# Seminar: Teaching a Nanobody to Grip a DUF86 Domain, One Swap at a Time

Our target was a DUF86 domain-containing protein from Bacteroidota, and our binder was a nanobody, a single antibody domain that recognizes its partner mainly through three loops, CDR1, CDR2 and CDR3. Both chains are numbered sequentially, from the first residue shown.

Target sequence: MSERSVFFLLGDIKESIDNIISFTEGLTFEQYSTDIKTVHAVQHNFMIIGEAVARIPDSYKAQHPHINWRQIKDFRNIIVHDYFGIDSNIVWDIIQHNIPHLLTDITQLLESKQE

Starting nanobody: QVQLVESGGGLVQAGGSLRLSCAASGRTFDLIAMGWFRQAQGKEREFVATILMAFGNTYYTNSVKGRFTISRDDATNTVYLQMNSLKPEDTAIYYCAAVDPSGGSFNFGPSSFQYWGQGTQVTVSS

Keep one patch of the target in mind. Its helices contribute Arg70, Gln71, Asp74, Phe75, Asn77, Asn89, Ile90, Asp93, Ile94, His97 and Asn98; its loops contribute Asn68, Ile78, Val80, Gly85, Ile86 and Asp87. It is a mixed surface, with greasy isoleucines set among charged and polar groups.

Everything here, the structures as well as the gains and losses in binding, was computed; nothing was measured at the bench. The starting nanobody had no reliable predicted placement on the target, so its contacts could not be read. Each step was compared with the incumbent, the best design up to that point.

## Step 1: F55S

The first swap was in CDR2, where the binder's Phe55, a large aromatic residue, became serine, which is small and polar. With no trustworthy placement, we could not say what Phe55 touched.

The predicted affinity decreased, and the starting design stayed the incumbent. Ser55 had no dependable contacts either. The loss of nonpolar bulk may have mattered, but the model showed no contact to confirm it.

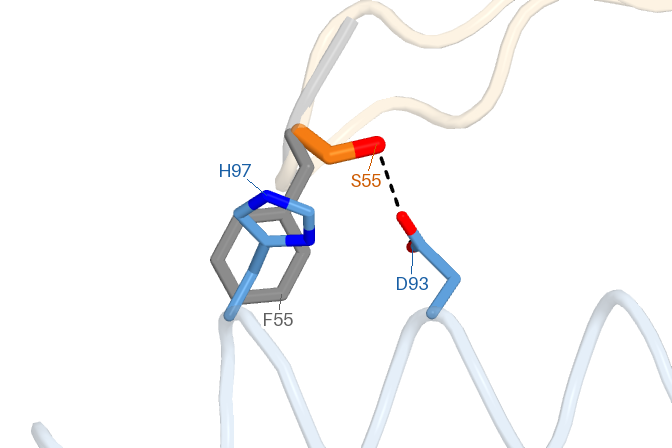
Close-up of F55S, with the old side chain in gray, the new one in orange and the target's Asp93 and His97 in blue. Dashes in these pictures mark polar contacts in a single prediction; the discussion ignores those that don't recur across predictions.

## Step 2: N57L/G104Y/S105K/F106M

Four swaps came together here. In CDR2, the binder's Asn57 became leucine. In CDR3, Gly104 became tyrosine, Ser105 became lysine and Phe106 became methionine. The old contacts were still unknown.

The modelled interface deteriorated, so all four swaps were dropped. No dependable placement emerged, and with four changes at once, the loss could not be pinned on any of them.

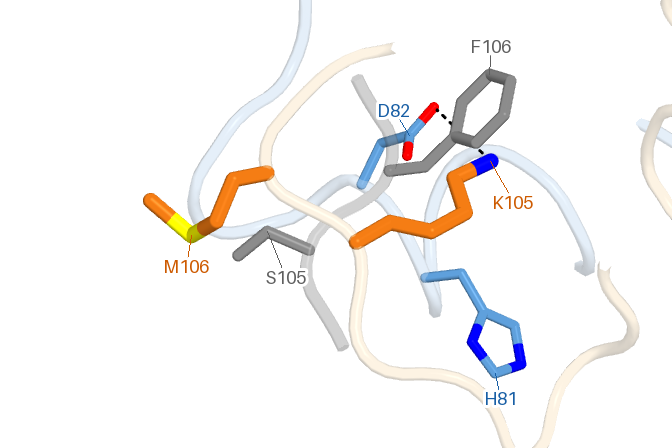
Close-up of F106M and S105K, with the target's His81 and Asp82.

## Step 3: I32M/P101I/Y59R/S105R

This set touched all three loops. Ile32 in CDR1 became methionine, Tyr59 in CDR2 became arginine, and in CDR3 Pro101 became isoleucine and Ser105 became arginine. Again, the incumbent offered no readable contacts at these positions.

The modelled interaction got weaker, and the incumbent held. Two new positive charges had entered the binder, but the model placed neither of them reliably, so the cause stayed open.

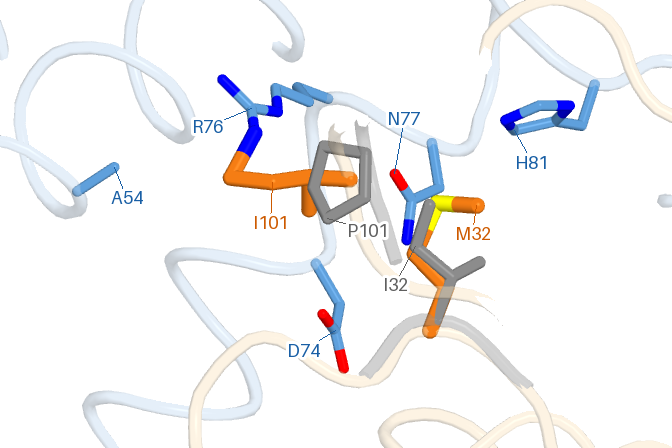
Close-up of I32M and P101I, with target residues including Asp74, Asn77 and His81.

## Step 4: N57T

Now a single swap in CDR2: the binder's Asn57 became threonine. Both are polar, but threonine is shorter and lacks asparagine's amide group. What Asn57 touched was not yet known.

Predicted affinity went down, and Asn57 was kept. Since this was the only change, the loss belonged to it. The missing amide was a plausible reason, though there were no contacts to test the idea.

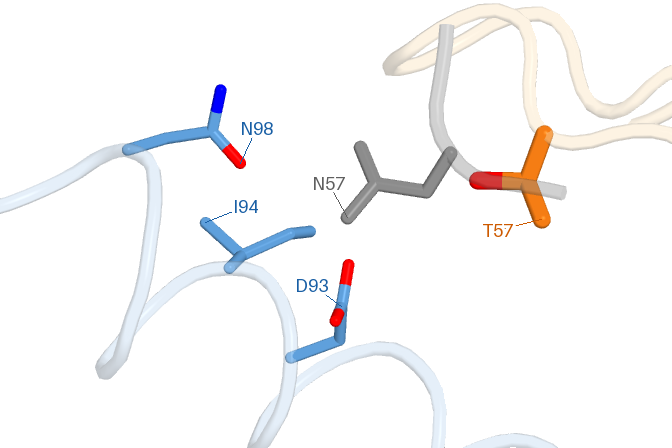
Close-up of N57T, with the target's Asp93, Ile94 and Asn98.

## Step 5: D30L/M53L/F55L/G104L

Four leucines arrived together, replacing the binder's Asp30 in CDR1, Met53 and Phe55 in CDR2, and Gly104 in CDR3. None of the old residues had a contact we could trust.

The modelled interface deteriorated, and the starting design remained the incumbent. Simply adding greasy side chains did not produce a dependable placement. Which leucine did harm, if only one did, could not be told.

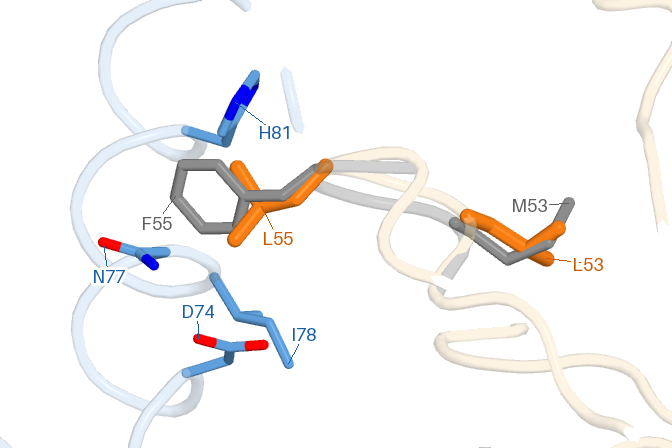
Close-up of F55L and M53L, with the target's Asp74, Asn77, Ile78 and His81.

## Step 6: F106L

The swap was a single one in CDR3: the binder's Phe106 became leucine, trading a flat aromatic ring for a smaller, branched nonpolar chain. Phe106 had no readable contacts.

The modelled interaction got stronger, and the design with Leu106 became the incumbent. The nanobody now had a placement we could read, with Leu106 nestled against the target's Ile78 and Ile90. A compact greasy side chain probably suited those two isoleucines better than the bulkier ring.

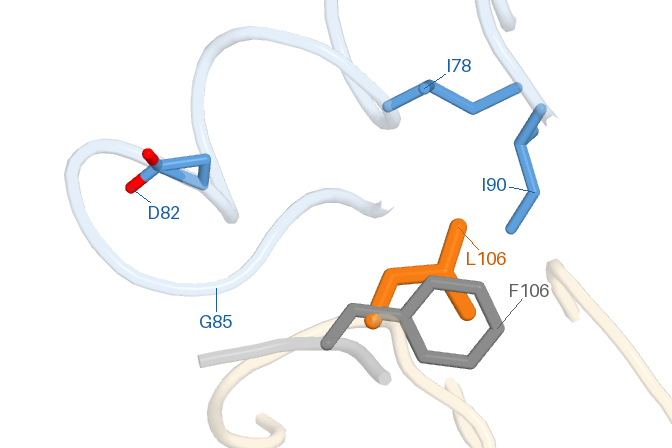
Close-up of F106L, with the target's Ile78, Asp82, Gly85 and Ile90.

## Step 7: L52Y

In CDR2, the binder's Leu52 became tyrosine. In the incumbent, Leu52 only grazed the target's Ile90 and Ile94.

Predicted affinity decreased by a large margin, and Leu52 was kept. The readable placement was gone. Tyrosine is larger and carries a polar hydroxyl, and either feature may have been unwelcome beside two isoleucines.

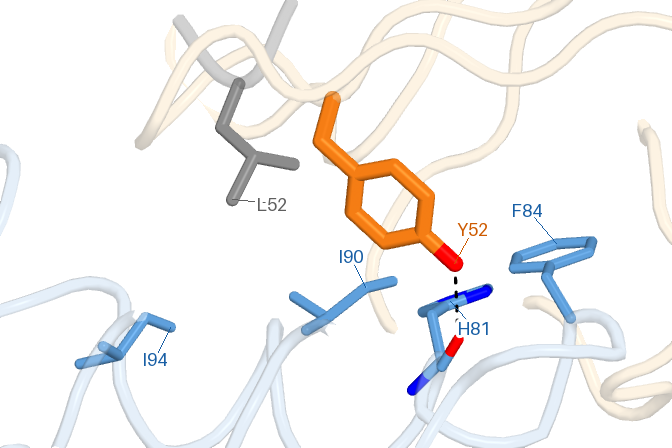
Close-up of L52Y, with the target's His81, Phe84, Ile90 and Ile94.

## Step 8: F55N/N57F

Here two CDR2 positions changed: the binder's Phe55 became asparagine, and Asn57 became phenylalanine. Phe55 had been lying against the target's Gln71, Asp74, Phe75, Ile78, Ile94 and Asn98, while its backbone hydrogen-bonded to Asn98. Asn57 had also hydrogen-bonded to Asn98.

The modelled interface deteriorated badly, and neither swap was carried forward. No reliable contacts survived. The exchange probably put a polar group where a greasy one was needed and the reverse next door, but the two effects could not be separated.

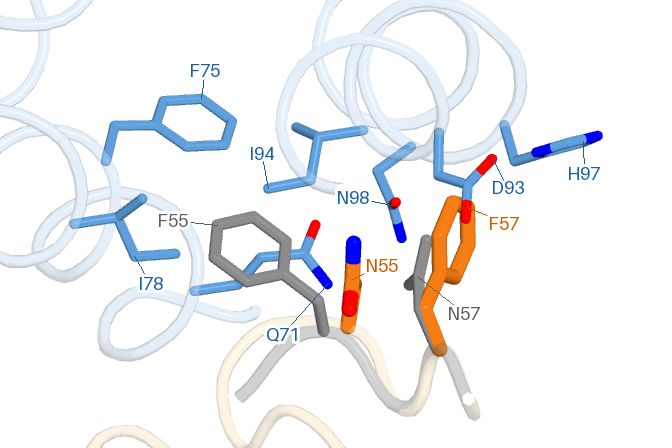
Close-up of F55N and N57F, with target residues including Phe75, Ile78, Asp93 and Asn98.

## Step 9: L31R

In CDR1, the binder's Leu31 became arginine. Leu31 had reached the target's Arg70 through a backbone hydrogen bond.

The modelled interaction got weaker, and Leu31 stayed. Arg31 had no steady contact with the target, and the binder's Phe29 and Ala54 lost theirs with Arg70. There were compensations: the binder's Asp30 formed a salt bridge with Arg70, though it also sat near the like-charged Asp74, and Leu52 settled against Ile94. A second positive charge near Arg70 was probably unfavorable.

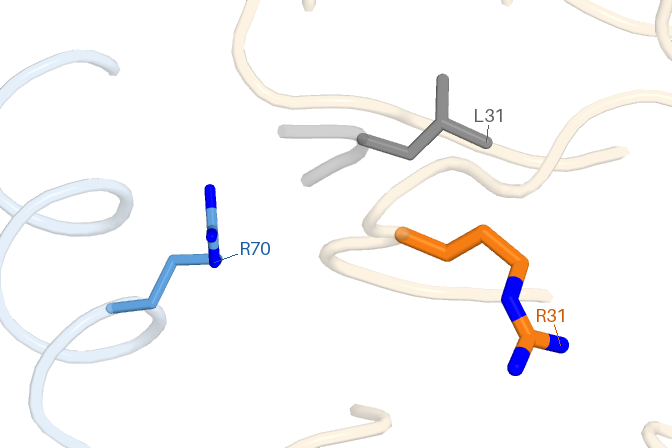
Close-up of L31R, with the target's Arg70.

## Step 10: T28D/A54L/F55L/N57K

This step changed Thr28 in CDR1 to aspartate and, in CDR2, Ala54 and Phe55 to leucine and Asn57 to lysine. Thr28 had only brushed the target's Arg70. Ala54 had sat against Arg70, Gln71 and Asp74, with a backbone hydrogen bond to Gln71. Phe55 and Asn57 had the contacts described in Step 8.

Predicted affinity fell sharply, and the incumbent was unchanged. All four positions lost their readable contacts. So much of the CDR2 surface had changed at once that no single swap could be blamed.

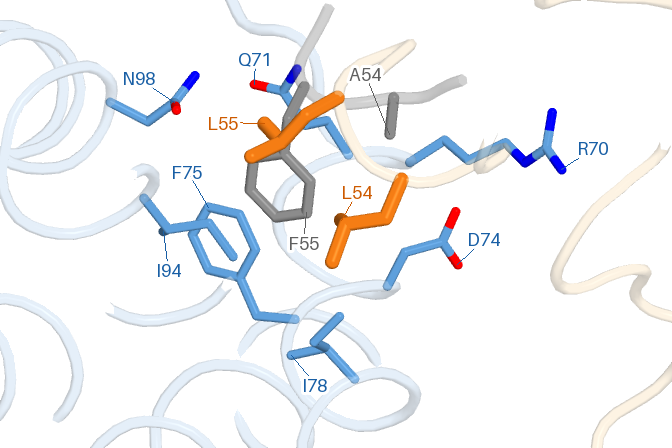
Close-up of F55L and A54L, with target residues including Arg70, Gln71, Asp74 and Asn98.

## Step 11: L106K

Back in CDR3, the binder's Leu106 became lysine. Leu106 had been resting on the target's Ile78 and Ile90.

The modelled interaction became far weaker, and Leu106 was retained. The dependable placement disappeared. A charged side chain was likely a poor replacement for a greasy one between isoleucines.

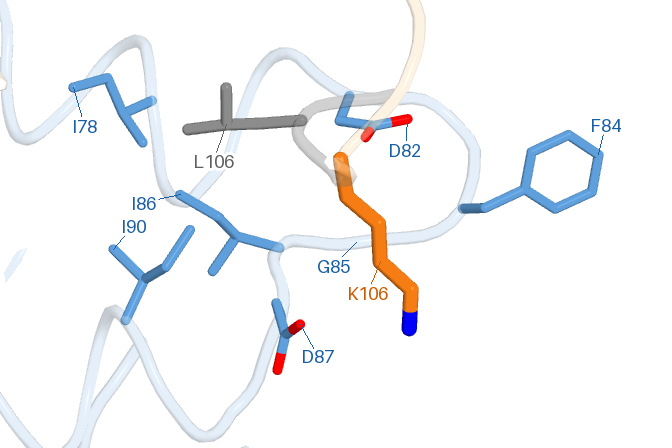
Close-up of L106K, with target residues including Ile78, Ile86, Asp87 and Ile90.

## Step 12: G104K

Next door, the binder's Gly104 became lysine. Glycine has no side chain to offer, and Gly104 had made only slight contact with the target's His81.

The modelled interface improved, and Lys104 joined Leu106 in the incumbent. Lys104 itself made only light contact, with His81 and Phe84. Elsewhere, the binder's Leu52 now lay against Ile94, and Leu106 reached Ile86. Those added nonpolar contacts may account for the gain, but how Lys104 brought them about was not clear.

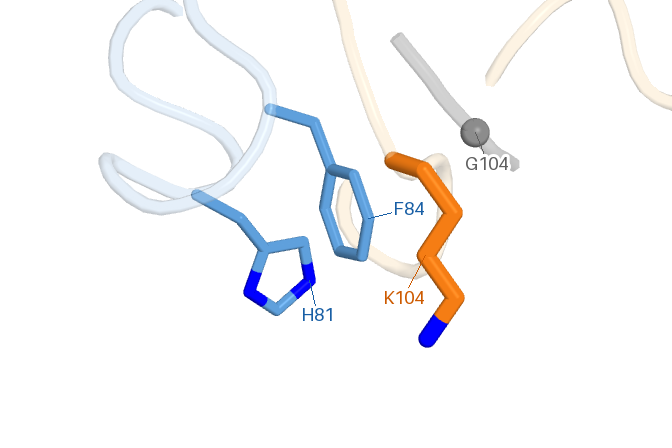
Close-up of G104K, with the target's His81 and Phe84.

## Step 13: M53W/A54S/Y59W/G103L

Four swaps again. In CDR2, the binder's Met53 became tryptophan, Ala54 became serine and Tyr59 became tryptophan; in CDR3, Gly103 became leucine. Met53 had just touched the target's Arg70. Ala54 had sat against Arg70 and Asp74, with a backbone hydrogen bond to Gln71. Tyr59 had lain against Ile90 and Asp93 and hydrogen-bonded to Asp93. Gly103 had a backbone hydrogen bond to His81.

Predicted affinity increased, and all four swaps entered the incumbent. Trp53 now covered Arg70. Ser54 kept the backbone bond to Gln71 and added a hydrogen bond to Asp74. Trp59 kept its packing but lost the bond to Asp93, and Leu103 gave up the His81 bond for contact with Val80. Broader contact and the new polar bond probably helped, but the credit had to be shared.

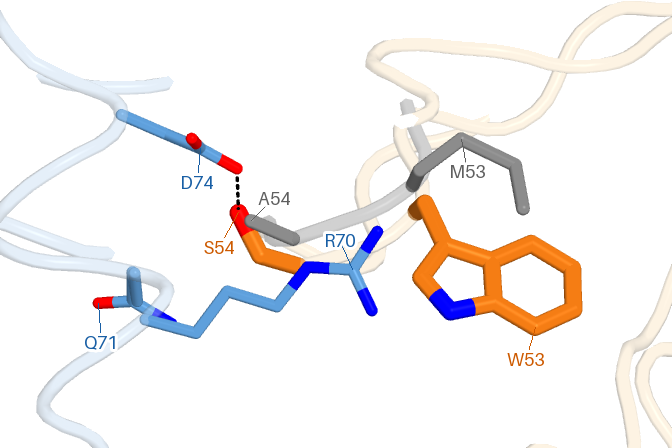
Close-up of A54S and M53W, with the target's Arg70, Gln71 and Asp74.

## Step 14: F55L

The binder's Phe55 became leucine, this time alone. Phe55 still held its broad contact with the target's Gln71, Asp74, Phe75, Ile78, Ile94 and Asn98, plus the backbone bond to Asn98.

The modelled interaction got weaker, and Phe55 stayed. Leu55 kept the backbone bond but no longer met Asp74 or Ile78. The binder's Trp53 and Leu103 also lost their packing on Arg70 and Val80. The smaller side chain probably filled the site less well.

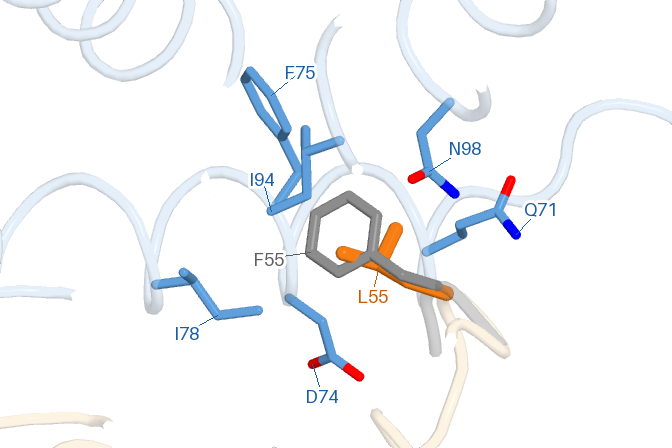
Close-up of F55L, with target residues including Asp74, Phe75, Ile78 and Asn98.

## Step 15: P101V/S112A

Two CDR3 swaps: the binder's Pro101 became valine, and Ser112 became alanine. Pro101 had lain against the target's Asn77; Ser112 had no steady contact with the target.

The modelled interface improved, and both swaps were carried forward. Val101 still lay against Asn77, and Ala112 still touched nothing steadily. The one new contact was a backbone hydrogen bond from the binder's Thr28 to Arg70. The contacts did not explain the gain well, nor show which swap mattered.

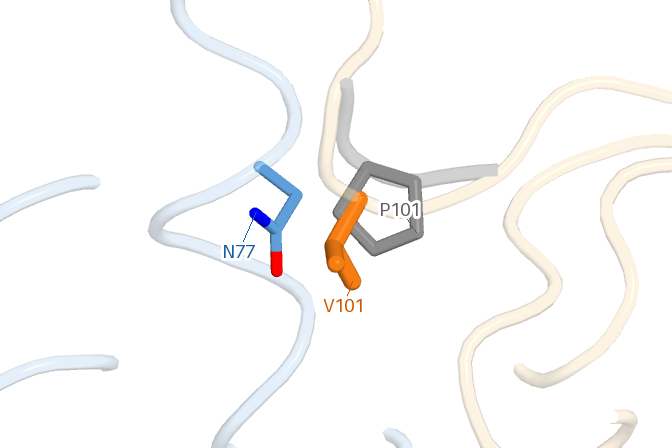
Close-up of P101V, with the target's Asn77.

## Step 16: F29Y/I32L/V101H/L103I

In CDR1, the binder's Phe29 became tyrosine and Ile32 became leucine; in CDR3, Val101 became histidine and Leu103 became isoleucine. Phe29 had a backbone hydrogen bond to the target's Arg70, Ile32 and Val101 had lain against Asn77, and Leu103 against Val80.

Predicted affinity decreased greatly, and all four swaps were dropped. Many contacts survived, and Leu32 even added Asp74 and Ile78. But Ile103 only skimmed Val80, and the binder's Phe108 lost its contact with Asp87. Those losses looked too small to explain the size of the drop.

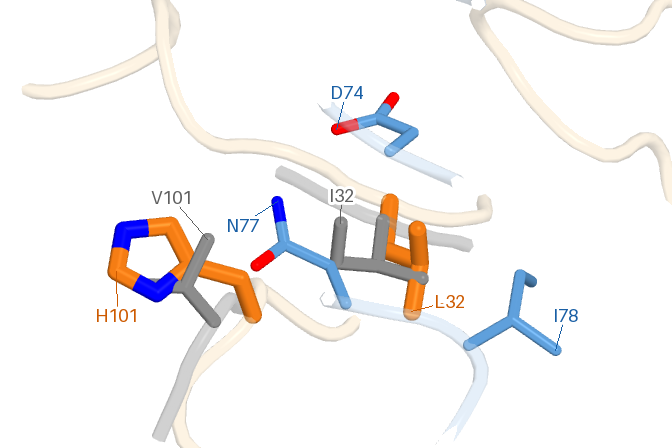
Close-up of I32L and V101H, with the target's Asp74, Asn77 and Ile78.

## Step 17: F55Y

The binder's Phe55 became tyrosine, a change of little more than one added hydroxyl. Phe55 had the same broad contacts as in Step 14.

The modelled interaction became far weaker, and Phe55 was kept. No reliable placement remained. The added polar group was probably poorly tolerated in this largely nonpolar contact.

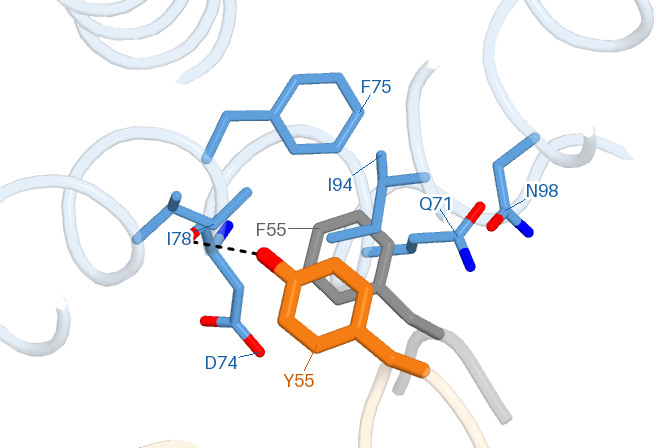
Close-up of F55Y, with target residues including Gln71, Phe75, Ile78 and Ile94.

## The best design

The overall best was the design from Step 15, predicted to bind far better than the start. It carried M53W/A54S/Y59W/P101V/G103L/G104K/F106L/S112A.

Best nanobody: QVQLVESGGGLVQAGGSLRLSCAASGRTFDLIAMGWFRQAQGKEREFVATILWSFGNTWYTNSVKGRFTISRDDATNTVYLQMNSLKPEDTAIYYCAAVDVSLKSLNFGPSAFQYWGQGTQVTVSS

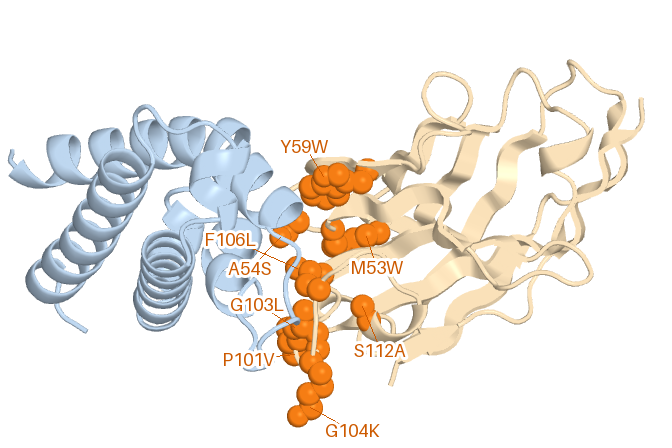
The whole final complex, with the target in pale blue, the binder in pale orange and the side chains that differ from the start as orange spheres.

## What this target wants from a binder

The predictions favor a greasy core with polar contacts around it. At binder position 55, they favor phenylalanine: serine, leucine and tyrosine each lost ground when tried alone, so both aromatic bulk and the absence of a hydroxyl seem to matter. At 106, they favor leucine, which sat against the target's Ile78, Ile86 and Ile90; phenylalanine did less well, and lysine much worse. Leucine also suits position 52, near Ile94, where tyrosine was costly.

Position 57 favors asparagine, which bonded to the target's Asp93 and Asn98 in the best design. Threonine alone was worse, and the leucine, phenylalanine and lysine versions failed only in company. Around Arg70, the backbone of CDR1 supplies hydrogen bonds, and an arginine at binder position 31 is best avoided.

Other lessons are softer. Trp53, Ser54, Trp59 and Leu103 came as a successful group, as did Val101 and Ala112, so their separate worth is unknown. Lys104 helped by itself, for reasons the contacts only partly show. Above all, the predictions advise against placing charge or extra polarity among the isoleucines, and against changing several CDR2 contact residues at once.